The binder covered a patch of strands and loops on a DUF4160 domain-containing protein from Bacteroidota, where acidic glutamates lay among tyrosines, a leucine and exposed backbone. Every structure and binding outcome described here was computed rather than measured.

Target sequence: MPTISIIDSIKIDVYSREHPPPHFHAIYAEYEELIIISTLETYQGELPKTQRKKVIKWAKGREDILLENFKRLNPRL

Starting binder, 70 residues: MNLLDQIEFLQRRFRRAARYLAAAIRAFRRARRAGRSRGEIAALRRRIRRIIRMMRRLVRAIRRRRRELQ

The predicted pose of the binder on its target:
């Protein structure tokens, strides 16, 4: 199951078969944003401002854990 | 992310938005039939319009990427 966490109805997922740079998905209602793990900047997509702020607050300090999950699910292919 | 991957992601977002639009329209119709407050009905209408605007942006973004492939 790729879901790492659920924060106030925002789903945080890391998937297999993903392209670099290492990233995670934040999903809320009709929105989805791919966020670069190392910088916490937007790779693609969008979230509403309030939800994005919550995701970034949660992700700060968890970059290593997110990266380890990305590497586990996306071994060097 | 190459152009084909970008188009596929945009299409996924469009399909997701379409599902949420259908749900929002159903909720709006139910609220009207049930005589819910003017505020509730107005909020649902605003949500529908917001989703439609997002879907229109996604269509334009897809068209731009497809032109770049030509």
């Amino acid at each position: 199951m790729p879901t790492i966490s659920i924060i106030d109805s925002i789903k945080i997922d890391v998937y297999s078969r993903e392209h670099p740079p290492p990233h995670f998905h934040a999903i809320y209602a009709e929105y989805e944003e791919l966020i670069i793990i190392s910088t916490l900047e937007t790779y693609q997509g969008e979230l509403p401002k309030t939800q994005r702020k919550k995701v970034i607050k949660w992700a700060k300090g968890r970059e290593d854990i997110l990266l380890e999950n990305f590497k586990r699910l996306n071994p060097r292919l | 992310m190459n152009l084909l991957d970008q188009i596929e992601f945009l299409q996924r977002r469009f399909r997701r938005a379409a599902r949420y639009l259908a749900a929002a329209i159903r909720a709006f119709r139910r609220a009207r039939r049930a005589g819910r407050s003017r505020g509730e009905i107005a909020a649902l209408r605003r949500r529908i319009r917001r989703i439609i605007r997002m879907m229109r942006r996604l269509v334009r973004a897809i068209r731009r990427r497809r032109r770049e492939l030509q």

In the binder's first helix, Phe9 lay against target Glu32, Leu34, Gln44 and Gly45, Arg12 and Arg13 paired with target Glu32 and Glu46, and Arg16 and Tyr20 met the target loop at Ala29 and Glu30. The second helix added Arg47, Met54 and Arg57. Substitutions below are all in the binder, each made on the best design so far.

## Candidate 1

Binding was examined for Arg16Gly+Tyr20Lys, and the prediction was a large loss relative to the starting design. Arg16 had hydrogen-bonded to the backbone of target Ala29, and both residues had rested against target Glu30. The variant could not be placed reliably, perhaps because glycine and a flexible lysine left this loop poorly covered.

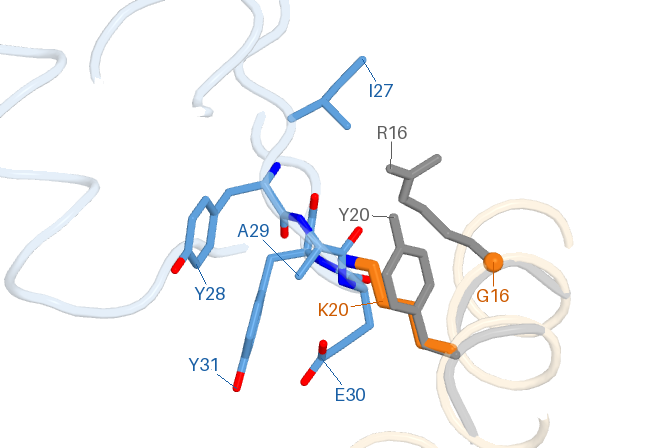
Arg16Gly+Tyr20Lys laid onto the earlier pose near target Ala29 and Glu30, with old side chains gray, new ones orange and target residues blue. In every panel, a dashed line is a polar contact in that particular model; only those that persist from model to model count as bonds in the text.

## Candidate 2

Arg47Met+Arg50Leu was tried, and modelled binding dropped sharply. Arg47 had formed a salt bridge with target Glu30, whereas Arg50 had no consistent partner. No dependable binding arrangement emerged. Methionine cannot replace a charge pair, which offered one explanation, although the substitutions were not separated.

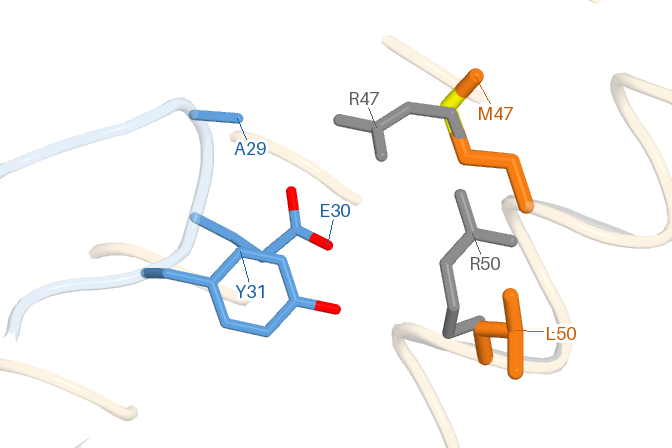
Arg47Met+Arg50Leu laid onto the earlier pose beside target Ala29, Glu30 and Tyr31.

## Candidate 3

Following Tyr20His, the target was predicted to be bound better than by the starting design. Histidine kept the tyrosine's packing against target Ala29 and Glu30 and added a hydrogen bond to the Ala29 backbone. A compact ring with polar nitrogens appeared to suit this loop, even though binder Asp5 lost its hydrogen bond to target His19. Tyr20His was carried forward.

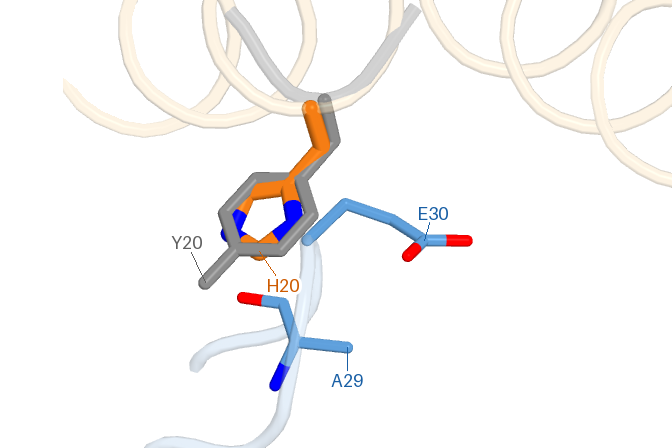
Tyr20His beside target Ala29 and Glu30.

## Candidate 4

Computed binding strength for Gln6Arg+Arg57Asn was far lower than for the best design so far. Gln6 had leaned on target Gln44, and Arg57 had paired with target Glu46; the variant's position was uncertain. Short, neutral asparagine could not supply that salt bridge, and the longer arginine at position 6 may also have fitted poorly.

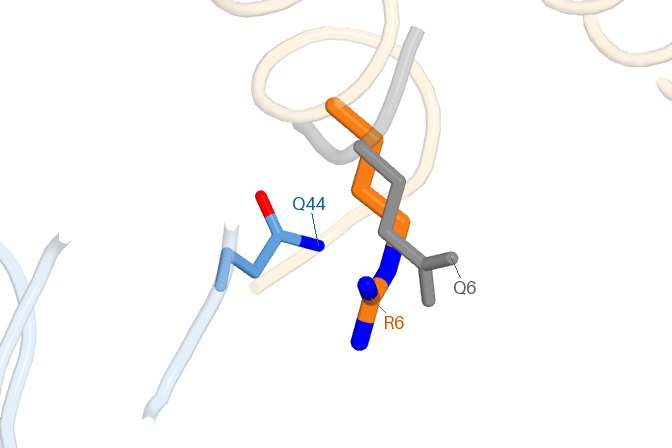
Gln6Arg beside target Gln44.

## Candidate 5

With the best design so far as the baseline, Arg30Gln+Glu68Ala greatly lowered predicted affinity. Neither binder position touched the target consistently before or after, so the contacts did not explain the loss.

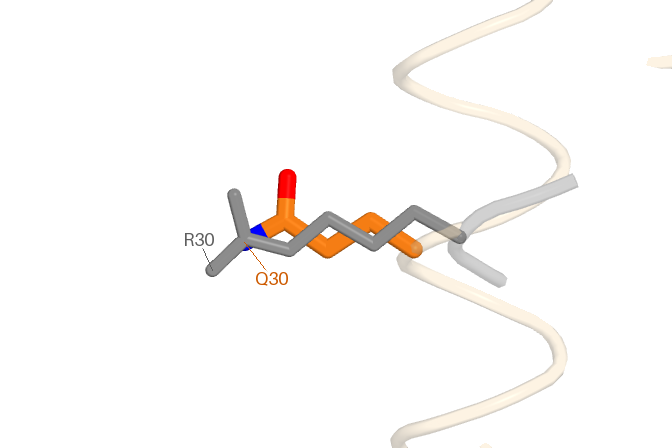
Arg30Gln, with no target residue close enough to be drawn.

## Candidate 6

Ala17Ser+His20Gly gave a large loss in predicted affinity. Ala17 had only grazed target Glu30, but His20 had supplied packing and a backbone hydrogen bond at target Ala29. No convincing complex was obtained. Removing the ring was a plausible cause, and serine and glycine also favor helices less than the residues they replaced.

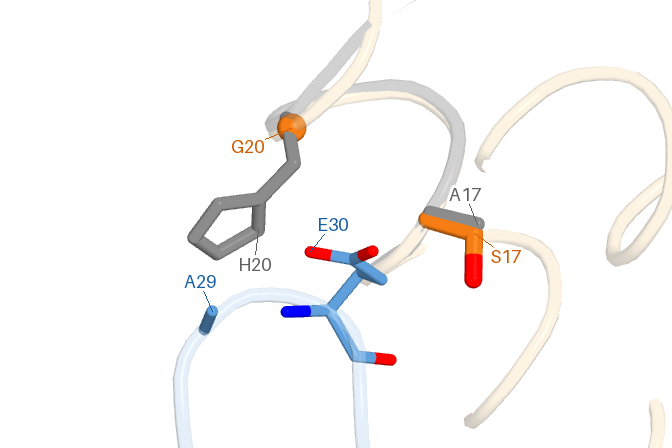
Ala17Ser+His20Gly laid onto the earlier pose near target Ala29 and Glu30.

## Candidate 7

For Arg12Tyr, the computed result was a large loss of binding relative to the best design so far. Arg12 had made a salt bridge with target Glu32 and a hydrogen bond to target His25. The variant had no well-defined placement, suggesting that a bulky, neutral phenol was a poor substitute beside this acidic strand residue.

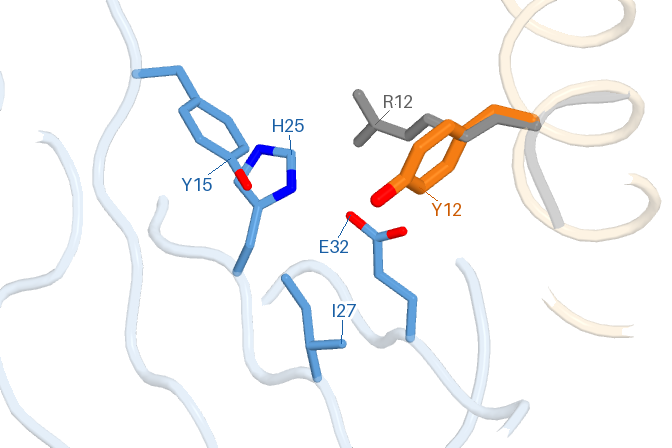
Arg12Tyr laid onto the earlier pose among target Tyr15, His25, Ile27 and Glu32.

## Candidate 8

When Arg12Asn+Arg13Asn was tried, modelled binding fell steeply. The arginines had paired with target Glu32 and Glu46, respectively, and without them the binder was not reliably positioned. Asparagine can donate hydrogen bonds, but it lacks the charge and probably lacked the reach to serve these glutamates.

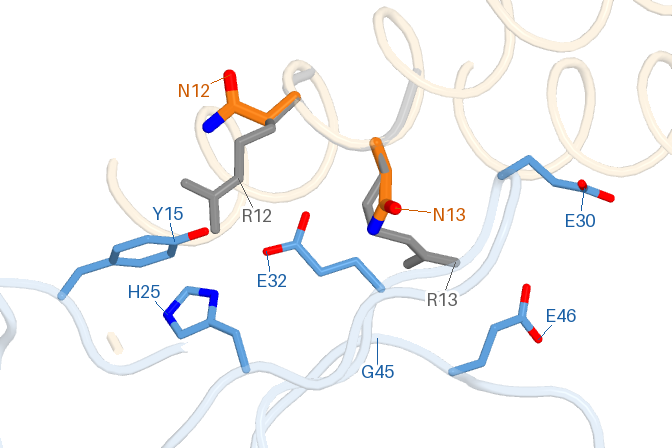
Arg12Asn+Arg13Asn laid onto the earlier pose near target His25, Glu32, Gly45 and Glu46.

## Candidate 9

After Arg12Thr+Arg13His, the target was expected to be bound worse than by the best design so far. The salt bridges to target Glu32 and Glu46 disappeared as the binder adopted a different pose. Thr12 lay against target His19, while His13 hydrogen-bonded to target Glu18 and His23 and packed against His23 and Leu34. These new contacts apparently did not make up for the original charge pairs.

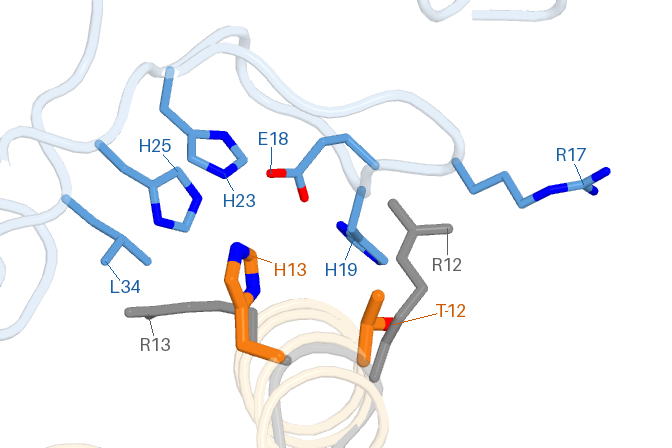
Arg12Thr+Arg13His near target Glu18, His19, His23 and Leu34, with the old binder laid onto the new pose.

## Candidate 10

Predicted binding strength for Arg12Asn was far below that of the best design so far. Arginine had linked target His25 and Glu32, whereas the asparagine variant gave no trustworthy pose. Because binder Arg13 was retained, this candidate showed that the change at position 12 was enough to upset the modelled complex.

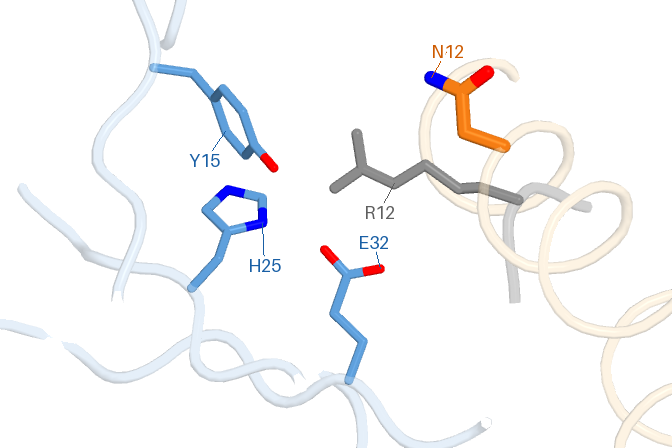
Arg12Asn beside target Tyr15, His25 and Glu32.

## Candidate 11

Against the best design so far, His20Arg greatly lowered computed affinity. Histidine had fitted against target Ala29 and Glu30, and its replacement left the binder's location unresolved. Although arginine might seem a natural partner for Glu30, ring shape and the backbone hydrogen bond appeared to matter more here than positive charge.

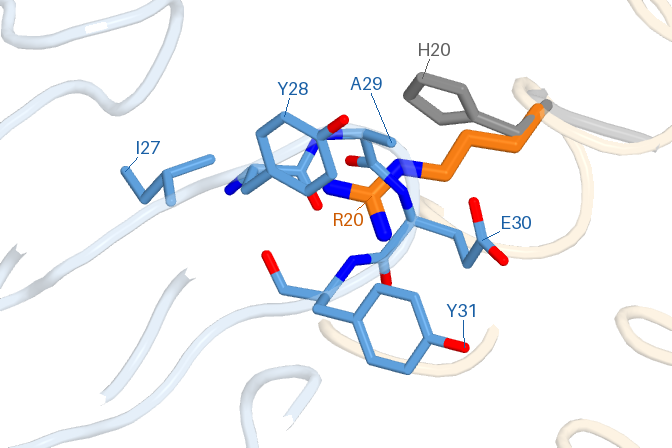
His20Arg laid onto the earlier pose near target Tyr28, Ala29, Glu30 and Tyr31.

## Candidate 12

Leu10Asn+Arg49Pro produced a gain in predicted affinity. Leu10 had just brushed target Gln44, Arg49 had no regular partner, and neither new residue held a steady contact. Elsewhere, binder Met1 gained packing against target Gln44, while binder Arg13 lost its packing against target Gly45. These shifts did not explain the gain, especially as proline usually disturbs a helix. Both substitutions were carried forward.

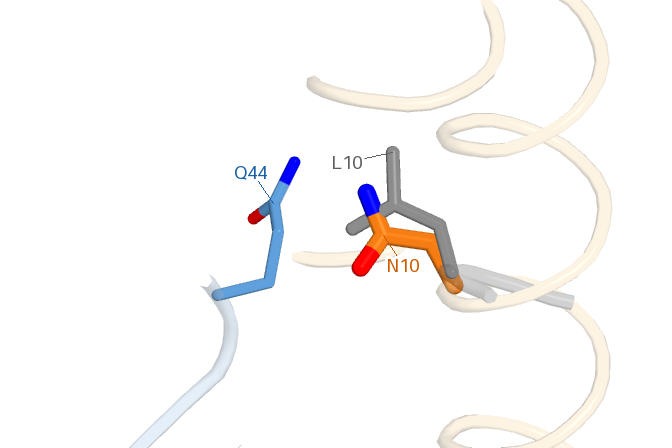
Leu10Asn beside target Gln44.

## Candidate 13

Binding was examined for Arg12Gln+Arg64Ala, with a large predicted loss relative to the best design so far. Arg12 had paired with target Glu32, while Arg64 had no lasting contact. The variant could not be docked with confidence. Losing the salt bridge was the likelier cause, consistent with the earlier single substitutions at position 12.

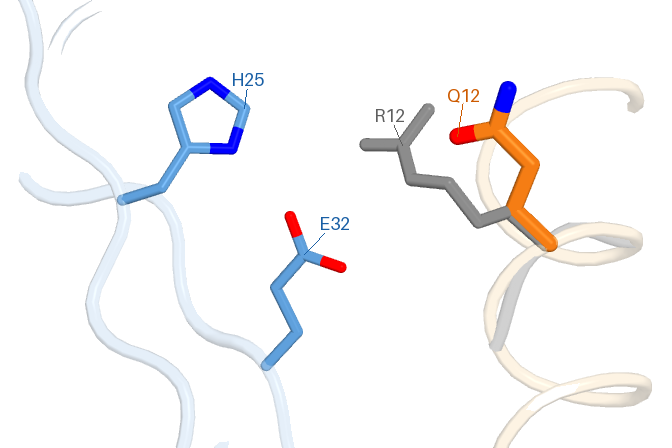
Arg12Gln laid onto the earlier pose beside target His25 and Glu32.

## Candidate 14

Arg30Gln+Arg38Gly was tried, and modelled binding held about steady. Neither binder position engaged the target consistently in either design, and the pair was not kept. The tolerance of Arg30Gln here pointed toward Glu68Ala as the problem in candidate 5, although the background and accompanying substitution differed.

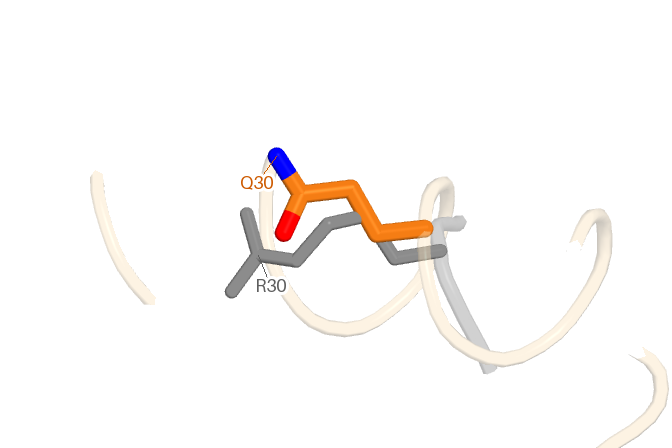
Arg30Gln, with no target residue within drawing range.

## Candidate 15

Binding strength for Phe9Trp+Arg16His was computed to be far lower than for the best design so far. Phe9 had nestled among target Glu32, Leu34, Gln44 and Gly45, and Arg16 had reached the backbone of target Ala29. No reliable complex resulted. Tryptophan may have been too large, histidine too short, or both.

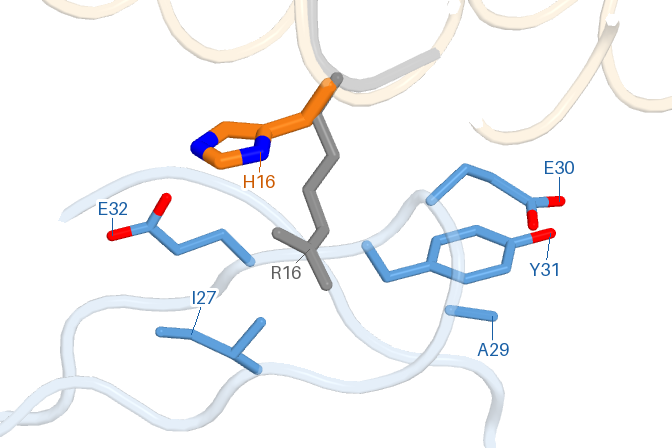
Arg16His laid onto the earlier pose near target Ala29, Glu30 and Glu32.

## Candidate 16

Relative to the best design so far, Ala17His sharply lowered predicted affinity. Alanine had made only glancing contact with target Glu30, yet the variant had no clear binding position. The larger ring may have crowded the target loop, suggesting that alanine's value lay in leaving room.

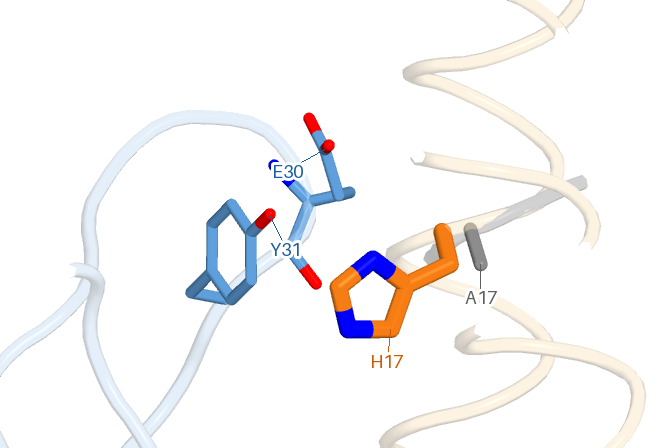
Ala17His laid onto the earlier pose beside target Glu30 and Tyr31.

## Candidate 17

Following Arg12His+Arg65Leu, the target was predicted to be bound better than by the best design so far. His12 made a hydrogen bond to target Glu32 in place of the salt bridge, and binder Arg16 gained a salt bridge to that glutamate. Binder Gln6 and Arg13 gained packing against target Gln44 and Gly45, respectively, while binder Phe9 lost contact with Gly45. Position 65 had no steady contact before or after.

Unlike earlier replacements for Arg12, histidine may have had the geometry to hold Glu32 while Arg16 supplied the charge. Neither substitution was tested alone, and both were carried forward.

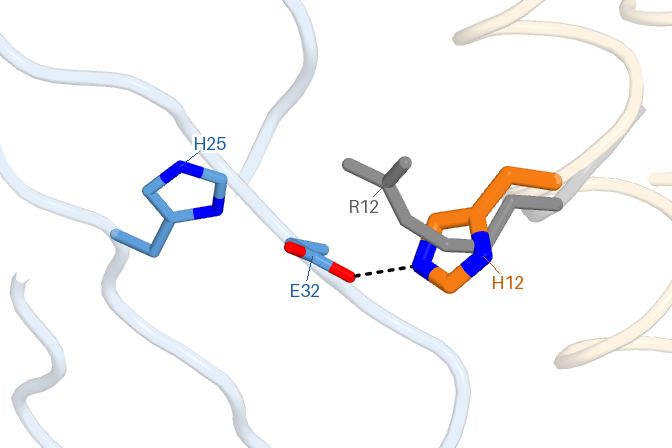
Arg12His beside target His25 and Glu32.

## Candidate 18

Phe9Ala led to a large loss in predicted affinity. The phenyl ring had spanned target Glu32, Leu34 and Gln44, and without it the binder found no dependable seat. A methyl group probably could not fill this space between strand and loop or cover the hydrophobic leucine.

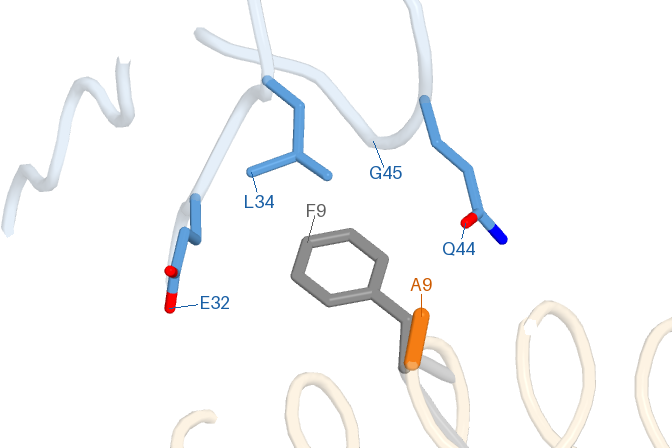
Phe9Ala laid onto the earlier pose among target Glu32, Leu34, Gln44 and Gly45.

## The final design and what the target wanted

Candidate 17 was the best overall, with far better predicted binding than the start. It carried Leu10Asn+Arg12His+Tyr20His+Arg49Pro+Arg65Leu.

Final sequence: MNLLDQIEFNQHRFRRAARHLAAAIRAFRRARRAGRSRGEIAALRRRIPRIIRMMRRLVRAIRRLRRELQ

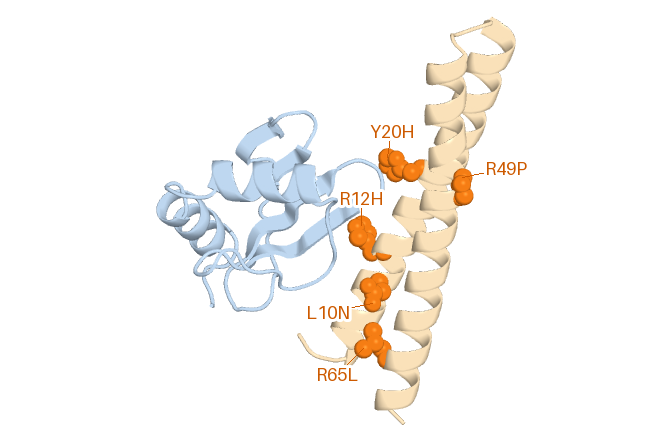
The whole final complex, with the target pale blue, the binder pale orange and side chains that differ from the start as orange spheres.

The final interface was modelled with confidence. Binder Gln6 and Asn10 hydrogen-bonded to target Gln44, although the Asn10 contact had not been steady when first introduced. Binder Met1 and Asp5 met target Tyr43 and His19, respectively, while binder Ile51 lay against target Glu30 and binder Met54 against Glu30 and Tyr31.

The predictions favored long, positive side chains facing the target's glutamates: binder Arg13 and Arg57 for Glu46, Arg47 for Glu30, and Arg16 for Glu32 and the Ala29 backbone. These arginines were changed only in paired substitutions, so their individual importance remained an inference. At binder position 12, the predictions favored a partner for target Glu32, either arginine or histidine accompanied by the Arg16 salt bridge. They also favored phenylalanine at position 9, a small alanine at 17, and a hydrogen-bonding histidine ring at 20.

The changes to avoid, according to the predictions, were alanine at binder position 9, tyrosine or asparagine at 12, histidine at 17 and arginine at 20. Pairs that removed the remaining interface arginines also fared poorly. Even on this acidic surface, positive charge appeared useful only where the side chain also fitted.